# Replacements in an antibody Fv against a plant PH domain

The target was the PH domain of PH, RCC1 and FYVE domains-containing protein 1 from Arabidopsis thaliana.

Target sequence: KKGTQLLKYGRKGKPKFYPFRLSSDEKSLIWISSSGEKRLKLASVSKIVPGQRTAVFQRYLRPEKDYLSFSLLYNGKKKSLDLICKDKVEAEIWIGGLKTLI

Starting Fv, with its heavy chain (HC) and light chain (LC) each numbered sequentially: VH: QVQLVQSGAEVKKPGASVKVSCKASGYTSTDGGVNWVRQAPGQGLEWMGWIRPRQGITDYAQKVQGRVTMTADTSTSTAYMDLRSLRSDDTAVYYCARDEAISQILIMTVWGQGTTVTVSS VL: DIVMTQTPLSLSVTPGQPASISCKSSQSVTDSFGVTFLYWYLQKPGQPPQLLIYEGSERASGVPDRFSGSGSGTDFTLKISRVEAEDVGIYYCMQSIRFPYTFGQGTKVEIK

Here is the predicted structure of the unmutated complex.
């Protein structure tokens, strides 16, 4: 898919927008952080959790954005990637697409 | 390991207010929400509401909406539940329960010892 | 509000025998992505509740493997393969898919 600006929560600091896309073979999620290109293998994701249910999200809870929010649990559920989409159309595309690929 | 210690038992008359405290100690986990759950004598558990301490965001059960205020003091790691206009059917043990992370997901896991509130004329 | 209904409300079990508790919700507590927001708590006599099962089937830390949870959607079951004396208490199912969180009525488990 095209790169899309998603709001990413981290374990430290304020949430920031980063461009997210799928790799050409659709096996990795890719984004460009301040420290360079990051990748997450979709095969390593064990669960997609809707809403702001993770510890990372609870650092800066935004209840009004809950319906646009989701997390990918990976590394044996020891880590999470926590994302908020811009609008409902993007949320449906991303969550639906990731559900199919995972 | 988090422990939650609640304030002591209270005896109140109808129409009065009660404020129960819930202090976290040994805290090393995330700043998760604090739930308040009560249990009338011989009855089941009833969720009253939830507060997110850092932000002060709350959500209250409809049955107590308008009579309850949940607050938190992050500097002392203490949450409070203030229930006003007490009635005899508010007689219950009041528990605080903190969300803690299990596999990155916040789940209502750690419970305080309970605070008995008796409302009688 | 999502209504959680437990059956039976009371069990009397011979030590070493199995026990089974049903919890039905008035609406699905498993979302369209397959994530289940269903929990089981045990309240032993004189104690606050303690978490046994999360996500319908996952045992909390320190919970013996004789406890198992199953089900999805609206129908859930907690099973104790061999009831022991320390399992006495009241068992509650609870949902957190949406506020207000709601509990079942409780199932009292006793040793006979």
């Amino acid at each position: 898919k095209k790169g899309t600006q998603l709001l990413k929560y981290g374990r430290k600091g304020k949430p920031k927008f980063y461009p997210f896309r799928l790799s050409s073979d659709e096996k990795s999620l890719i984004w460009i952080s301040s420290s360079g290109e990051k990748r997450l293998k979709l095969a390593s994701v064990s669960k997609i959790v809707p809403g702001q249910r993770t510890a990372v999200f609870q650092r800066y809870l935004r209840p009004e954005k809950d319906y646009l929010s989701f997390s990918l649990l990976y590394n044996g559920k020891k880590k999470s990637l926590d994302l908020i989409c811009k609008d409902k159309v993007e949320a449906e595309i991303w969550i639906g697409g990731l559900k199919t690929l995972i | 390991q988090v422990q939650l210690v609640q304030s002591g038992a209270e005896v109140k008359k109808p129409g009065a207010s009660v404020k129960v405290s819930c202090k976290a100690s040994g805290y090393t986990s995330t700043d998760g929400g604090v739930n308040w759950v009560r249990q009338a004598p011989g009855q089941g558990l009833e969720w009253m509401g939830w507060i997110r301490p850092r932000q002060g965001i709350t959500d209250y059960a409809q049955k107590v909406q308008g009579r309850v205020t949940m607050t938190a003091d992050t500097s002392t790691s203490t949450a409070y539940m203030d229930l006003r206009s007490l009635r005899s059917d508010d007689t219950a043990v009041y528990y605080c329960a903190r969300d803690e992370a299990i596999s990155q997901i916040l789940i209502m896991t750690v419970w305080g010892q309970g605070t008995t509130v008796t409302v009688s004329s | 509000d999502i209504v959680m209904t437990q059956t039976p409300l009371s069990l009397s079990v011979t030590p070493g025998q199995p026990a089974s508790i049903s919890c039905k919700s008035s609406q699905s507590v498993t979302d369209s992505f397959g994530v289940t927001f269903l929990y089981w708590y045990l309240q032993k006599p004189g104690q606050p509740p303690q978490l046994l099962i999360y996500e319908g089937s996952e045992r909390a830390s320190g919970v013996p493997d004789r406890f198992s949870g199953s089900g999805s959607g609206t129908d859930f079951t907690l099973k104790i393969s061999r009831v022991e004396a320390e399992d006495v208490g009241i068992y509650y199912c609870m949902q957190s898919i949406r506020f207000p969180y709601t509990f079942g009525q409780g199932t009292k488990v006793e040793i006979k």

All structures and effects on binding were computed, and none was tested by experiment.

## LC phenylalanine 37 to glutamate

In the starting design, which served as the first baseline, LC Phe37 lay against target Pro50 and Arg53. The prediction was that glutamate probably left the binder holding the target far less tightly. No reliable pose emerged. A negative charge near Arg53 apparently could not make up for the ring's packing.

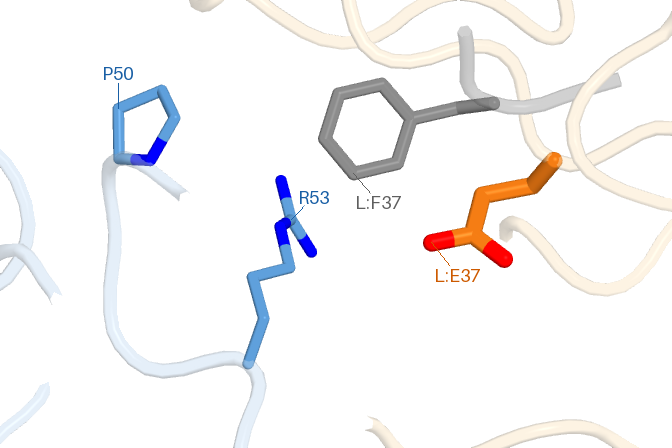
LC phenylalanine 37 to glutamate beside target Pro50 and Arg53, with the old side chain gray, the new one orange and target residues blue. These views use one predicted model apiece and draw its polar contacts as dashes; only those that persist from model to model count as bonds in the text.

## HC isoleucine 57 to valine

HC Ile57 rested on target Leu61 and Pro63. The modeling flagged valine for a possible affinity loss. The variant's placement was uncertain, but removing a methyl group may have loosened the fit against this nonpolar patch.

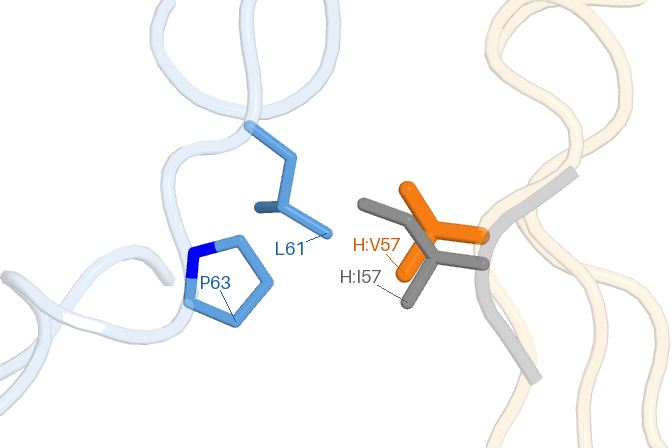
HC isoleucine 57 to valine, with target Leu61 and Pro63.

## HC arginine 52 to tryptophan

HC Arg52 hydrogen-bonded to target Gln58 and the backbone of Gln58 and Arg59, and packed against Gln58 and Leu61. The predicted effect of tryptophan was to weaken binding. Its contacts could not be assigned, though a rigid double ring plausibly could not reproduce arginine's hydrogen bonding.

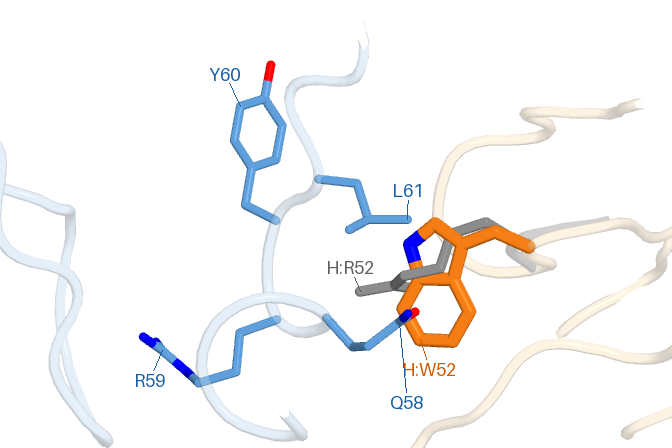
HC arginine 52 to tryptophan, with target Gln58 through Leu61.

## HC glutamine 55 to valine

HC Gln55 touched target Tyr60 and Leu61 and hydrogen-bonded to the Leu61 backbone. As modeled, valine probably left the Fv bound much less tightly. No dependable complex was obtained. Valine is shorter and its side chain cannot hydrogen-bond, and either difference may have mattered.

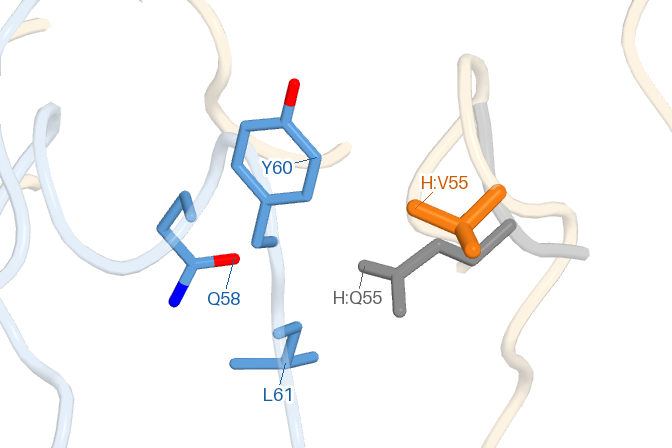
HC glutamine 55 to valine, with target Gln58, Tyr60 and Leu61.

## LC isoleucine 97 to valine

LC Ile97 hydrogen-bonded through its backbone to target Arg53. Valine was flagged as possibly neutral for predicted affinity, and the baseline was kept. The hydrogen bond persisted, presumably because a similar side chain left the backbone undisturbed.

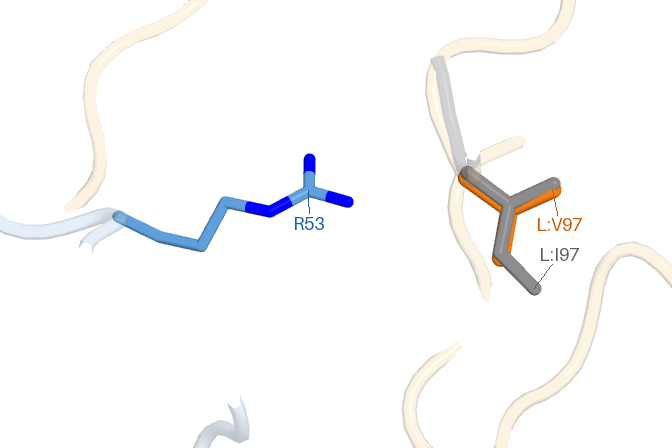
LC isoleucine 97 to valine, with target Arg53.

## HC isoleucine 57 to serine

Serine replaced the HC Ile57 side chain that met target Leu61 and Pro63. Its computed effect was to weaken binding greatly, and the pose was unresolved. Small, polar serine fared worse than valine, suggesting that this patch needed enough nonpolar surface to cover it.

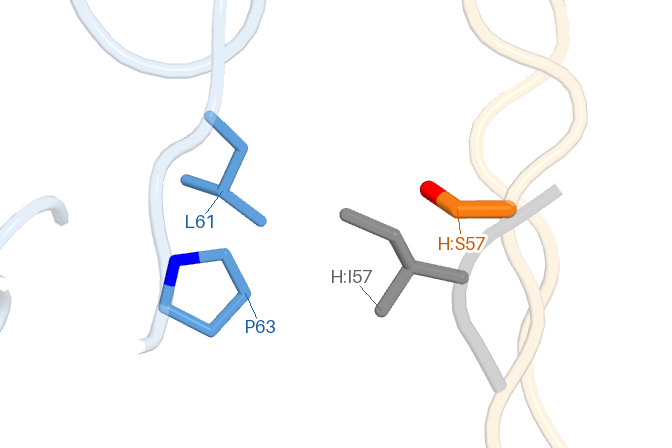
HC isoleucine 57 to serine, with target Leu61 and Pro63.

## LC phenylalanine 33 to valine

LC Phe33 packed against target Pro50 and the helix residues Ile95 and Lys99. Judging by the prediction, valine probably left binding far weaker. The variant could not be placed reliably, and valine was likely too short to span strand and helix.

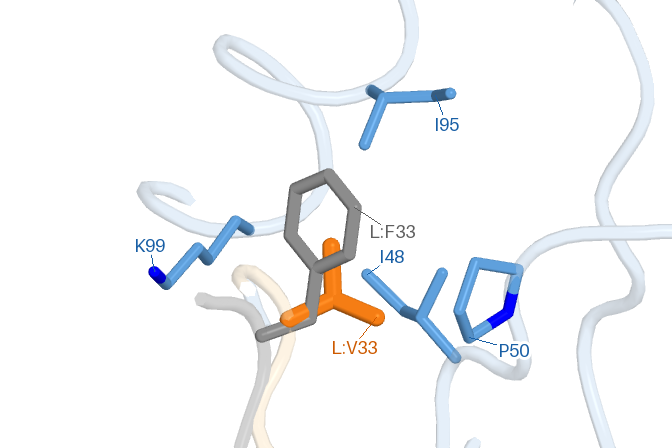
LC phenylalanine 33 to valine, laid onto the baseline pose, with target Ile48, Pro50, Ile95 and Lys99.

## HC arginine 52 to tyrosine

Tyrosine replaced HC Arg52, the partner of target Gln58, Arg59 and Leu61. The calculation flagged a possible large affinity loss and gave no trustworthy pose. Tyrosine fared worse than the bigger tryptophan, so shape or hydrogen-bond geometry probably mattered in addition to bulk.

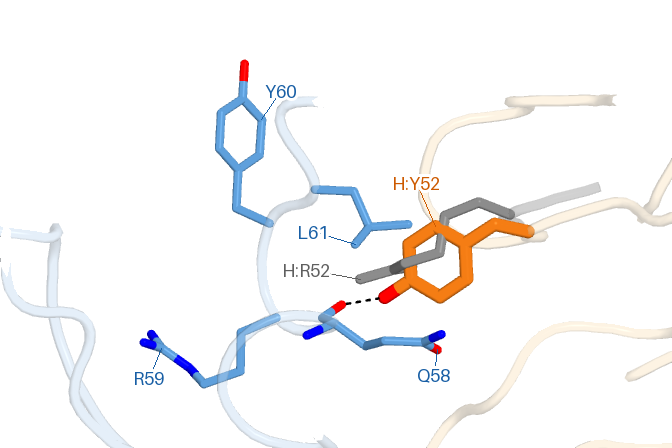
HC arginine 52 to tyrosine, with target Gln58 through Leu61.

## HC leucine 106 to lysine

HC Leu106 formed a backbone-to-backbone hydrogen bond with target Arg53 and nestled against Thr54, Ala55 and Gln58. What lysine did to predicted binding was weaken it sharply. The new contacts were undetermined, but partly burying a positive charge on an already basic surface was a likely cost.

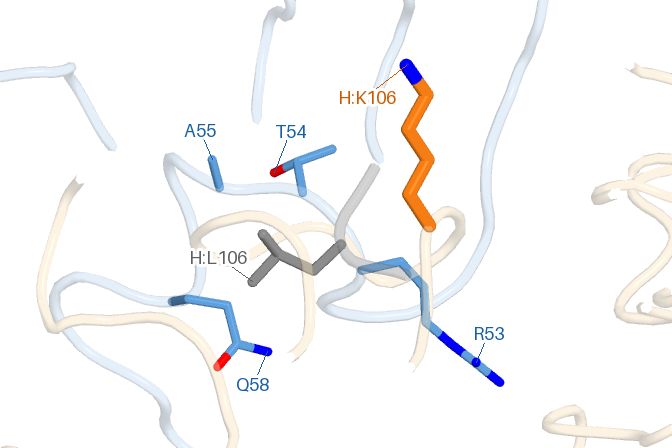
HC leucine 106 to lysine, laid onto the baseline pose, with target Arg53, Thr54, Ala55 and Gln58.

## HC glycine 33 to glutamate and HC glutamine 104 to tyrosine

HC Gly33 only grazed target Gln58. HC Gln104 hydrogen-bonded to the backbone of target Ala55 and Lys78 and packed against Lys78. Together, the replacements probably left the modeled binding far weaker. No clear pose resulted. Either larger side chain could have crowded the interface, and their effects could not be separated.

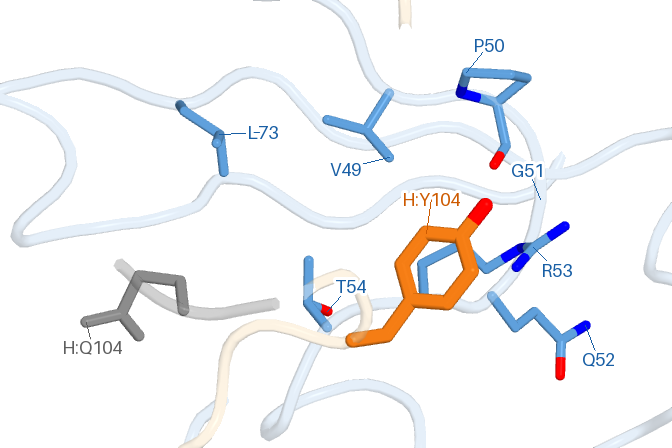
HC glutamine 104 to tyrosine, laid onto the baseline pose, with target Val49 through Thr54 and Leu73.

## HC arginine 52 to histidine

Histidine replaced HC Arg52, which contacted target Gln58, Arg59 and Leu61. The prediction flagged a possible affinity gain, and this variant became the baseline.

HC His52 kept the hydrogen bond to the Gln58 backbone and the packing against Gln58 and Leu61, while giving up arginine's other hydrogen bonds. HC Arg54 gained a hydrogen bond to the target Arg59 backbone, HC Gln104 reached target Leu73, and LC Val35 lost touch with target Pro50. The compact polar ring may have fitted where tryptophan and tyrosine could not, while also reducing positive charge near Arg59.

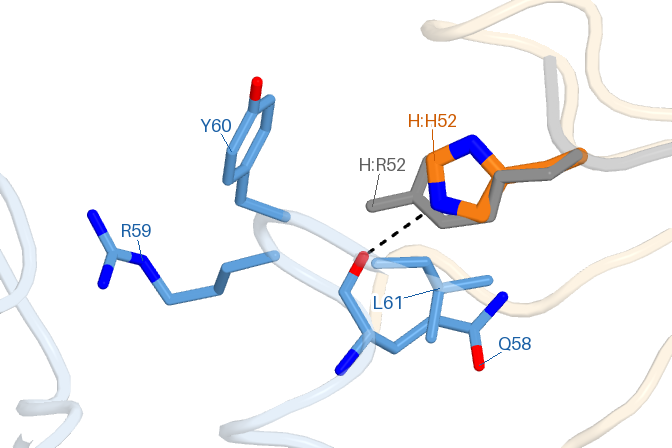
HC arginine 52 to histidine, with target Gln58 through Leu61.

## HC arginine 54 to lysine and LC phenylalanine 37 to arginine

In this baseline, HC Arg54 hydrogen-bonded to the target Arg59 backbone, and LC Phe37 lay against target Arg53. The pair's expected effect was to weaken binding.

HC Lys54 scarcely reached Arg59, and HC Gln104 lost its contact with target Leu73. LC Arg37 still packed against Arg53 but brought like charges together. Repulsion, the missing hydrogen bond or both could have been responsible.

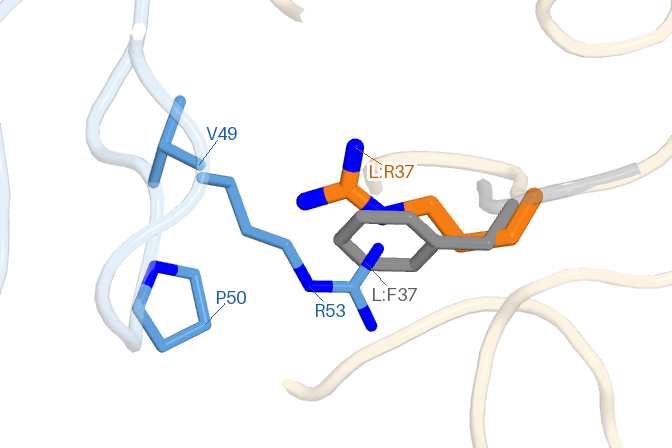
LC phenylalanine 37 to arginine, with target Val49, Pro50 and Arg53.

## HC tryptophan 50 to asparagine and HC glutamine 55 to isoleucine

Both HC Trp50 and HC Gln55 touched target Leu61, and the glutamine also engaged its backbone and target Tyr60. By prediction, the pair probably left the Fv binding far less tightly. The bound arrangement was uncertain. Losing a broad ring and a hydrogen-bonding amide may have stripped support from around Leu61, though neither replacement was tried alone.

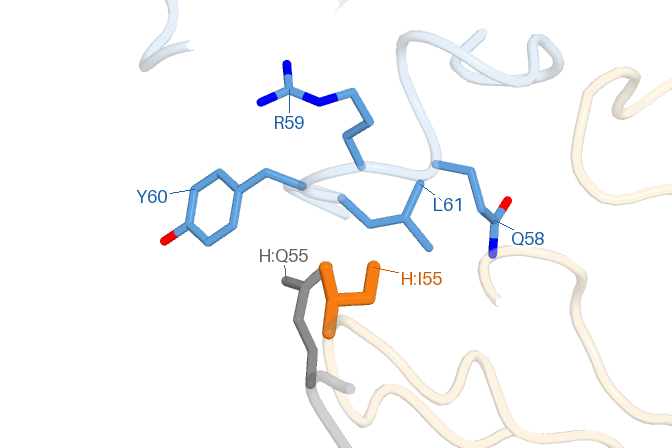
HC glutamine 55 to isoleucine, laid onto the baseline pose, with target Gln58 through Leu61.

## HC arginine 54 to glutamate and LC glutamate 55 to aspartate

HC Arg54 hydrogen-bonded to the target Arg59 backbone, while LC Glu55 formed a salt bridge with target Lys47. The pair was flagged as possibly making no difference to computed affinity and was not carried forward.

LC Asp55 preserved the salt bridge, whereas HC Glu54 made no lasting target contact. HC Ile105 gained packing against target Arg53, and HC Gln104 lost it against target Leu73. Small gains and losses may have canceled.

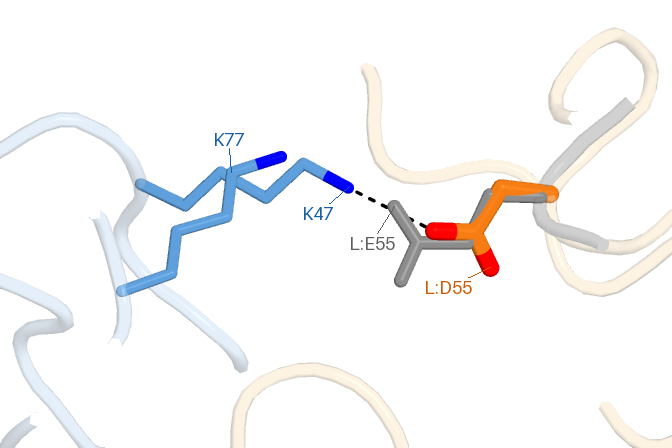
LC glutamate 55 to aspartate, with target Lys47 and Lys77.

## HC serine 103 to aspartate

HC Ser103 lay against target Lys77. The predicted effect of aspartate was to strengthen binding, and it joined HC His52 in the baseline. HC Asp103 still touched Lys77 with no salt bridge evident, so the contacts did not explain the gain. Longer-range attraction to target Lys77, Lys78 and Lys79 was a plausible cause.

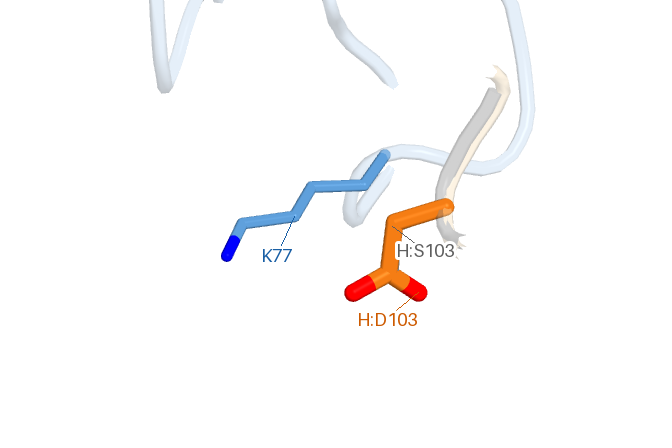
HC serine 103 to aspartate, with target Lys77.

## LC serine 96 to glutamate

LC Ser96 hydrogen-bonded through its backbone to target Arg53. In the calculation, glutamate probably left the target held far less tightly. No credible pose was found. Despite the nearby arginine, the carboxylate may have been partly buried without a well-placed partner.

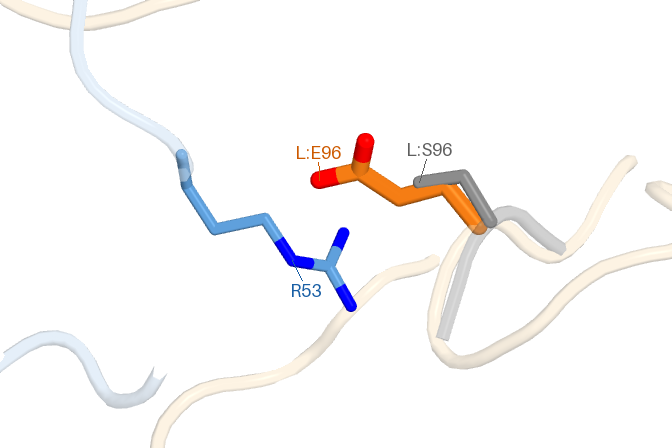
LC serine 96 to glutamate, laid onto the baseline pose, with target Arg53.

## LC phenylalanine 37 to tryptophan and LC serine 96 to isoleucine

Both residues met target Arg53, LC Phe37 with its ring and LC Ser96 with its backbone. The modeling flagged a possible affinity gain, and both replacements entered the baseline.

LC Trp37 packed against target Val49 as well as Arg53, and LC Ile96 retained the backbone hydrogen bond. The wider ring may have covered the target better, but neither replacement could be credited alone.

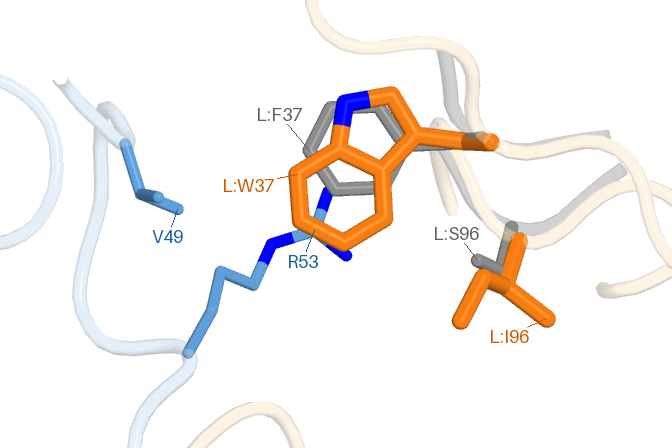
LC phenylalanine 37 to tryptophan and LC serine 96 to isoleucine, with target Val49 and Arg53.

## HC glutamine 55 to tyrosine and HC isoleucine 57 to tyrosine

HC Gln55 touched target Tyr60 and Leu61 and hydrogen-bonded to the Leu61 backbone, while HC Ile57 covered target Leu61 and Pro63. What the tyrosines did to modeled binding was weaken it, so the baseline stood.

HC Tyr55 packed against target Arg59, Tyr60 and Leu61, but its hydrogen bond went to the Arg59 backbone. HC Tyr57 kept isoleucine's partners, and LC Val35 gained contact with target Val49. Crowding or the lost Leu61 hydrogen bond may have outweighed the added packing.

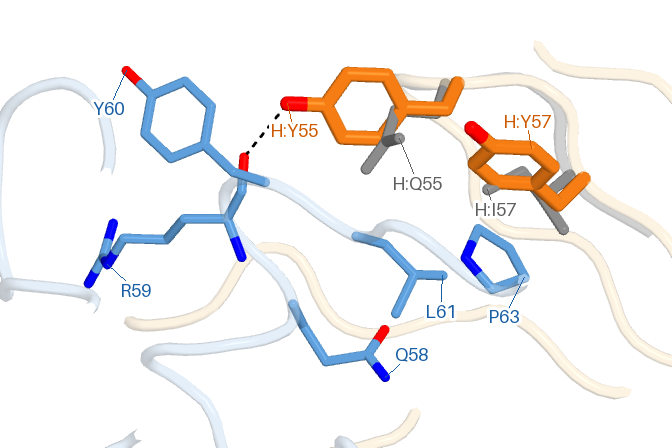
HC glutamine 55 to tyrosine and HC isoleucine 57 to tyrosine, with target Gln58 through Leu61 and Pro63.

## The design with HC His52, HC Asp103, LC Trp37 and LC Ile96

The best design combined HC arginine 52 to histidine, HC serine 103 to aspartate, LC phenylalanine 37 to tryptophan and LC serine 96 to isoleucine. It ranked far above the start in predicted binding, and its interface was modeled with confidence.

Final sequence: VH: QVQLVQSGAEVKKPGASVKVSCKASGYTSTDGGVNWVRQAPGQGLEWMGWIHPRQGITDYAQKVQGRVTMTADTSTSTAYMDLRSLRSDDTAVYYCARDEAIDQILIMTVWGQGTTVTVSS VL: DIVMTQTPLSLSVTPGQPASISCKSSQSVTDSFGVTWLYWYLQKPGQPPQLLIYEGSERASGVPDRFSGSGSGTDFTLKISRVEAEDVGIYYCMQIIRFPYTFGQGTKVEIK

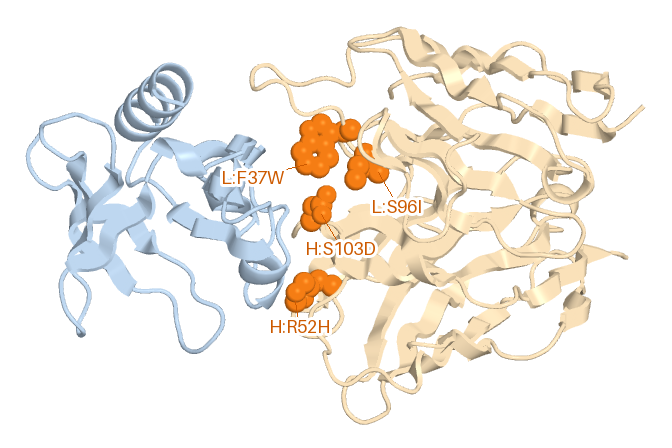
The whole final complex, with the target pale blue, the binder pale orange and the side chains that differ from the start as orange spheres.

## What the predictions favored

Along target Gln58 to Pro63, the predictions favored compact, polar histidine at HC 52, hydrogen-bonding glutamine at HC 55 and nonpolar isoleucine at HC 57. HC Trp50 also covered Leu61, although its contribution was never isolated. In the third HC binding loop, they favored leucine at 106 and aspartate at 103, the latter beside the target's run of lysines. HC Gln104 and Ile105 supplied hydrogen bonds and packing between those positions.

On the light chain, the predictions favored aromatic rings: LC Phe33 against target Pro50, Ile95 and Lys99, and LC Trp37, accompanied by LC Ile96, against target Val49 and Arg53. LC 96 and 97 held Arg53 through their backbones and accepted branched nonpolar side chains, while either acidic residue at LC 55 paired with target Lys47.

The predictions disfavored smaller side chains at HC 57 and LC 33, valine at HC 55, large rings at HC 52 and lysine at HC 106. Although the site was rich in lysine and arginine, they also disfavored glutamate at LC 37 and LC 96, which suggested that complementary charge helped only where it preserved the local fit.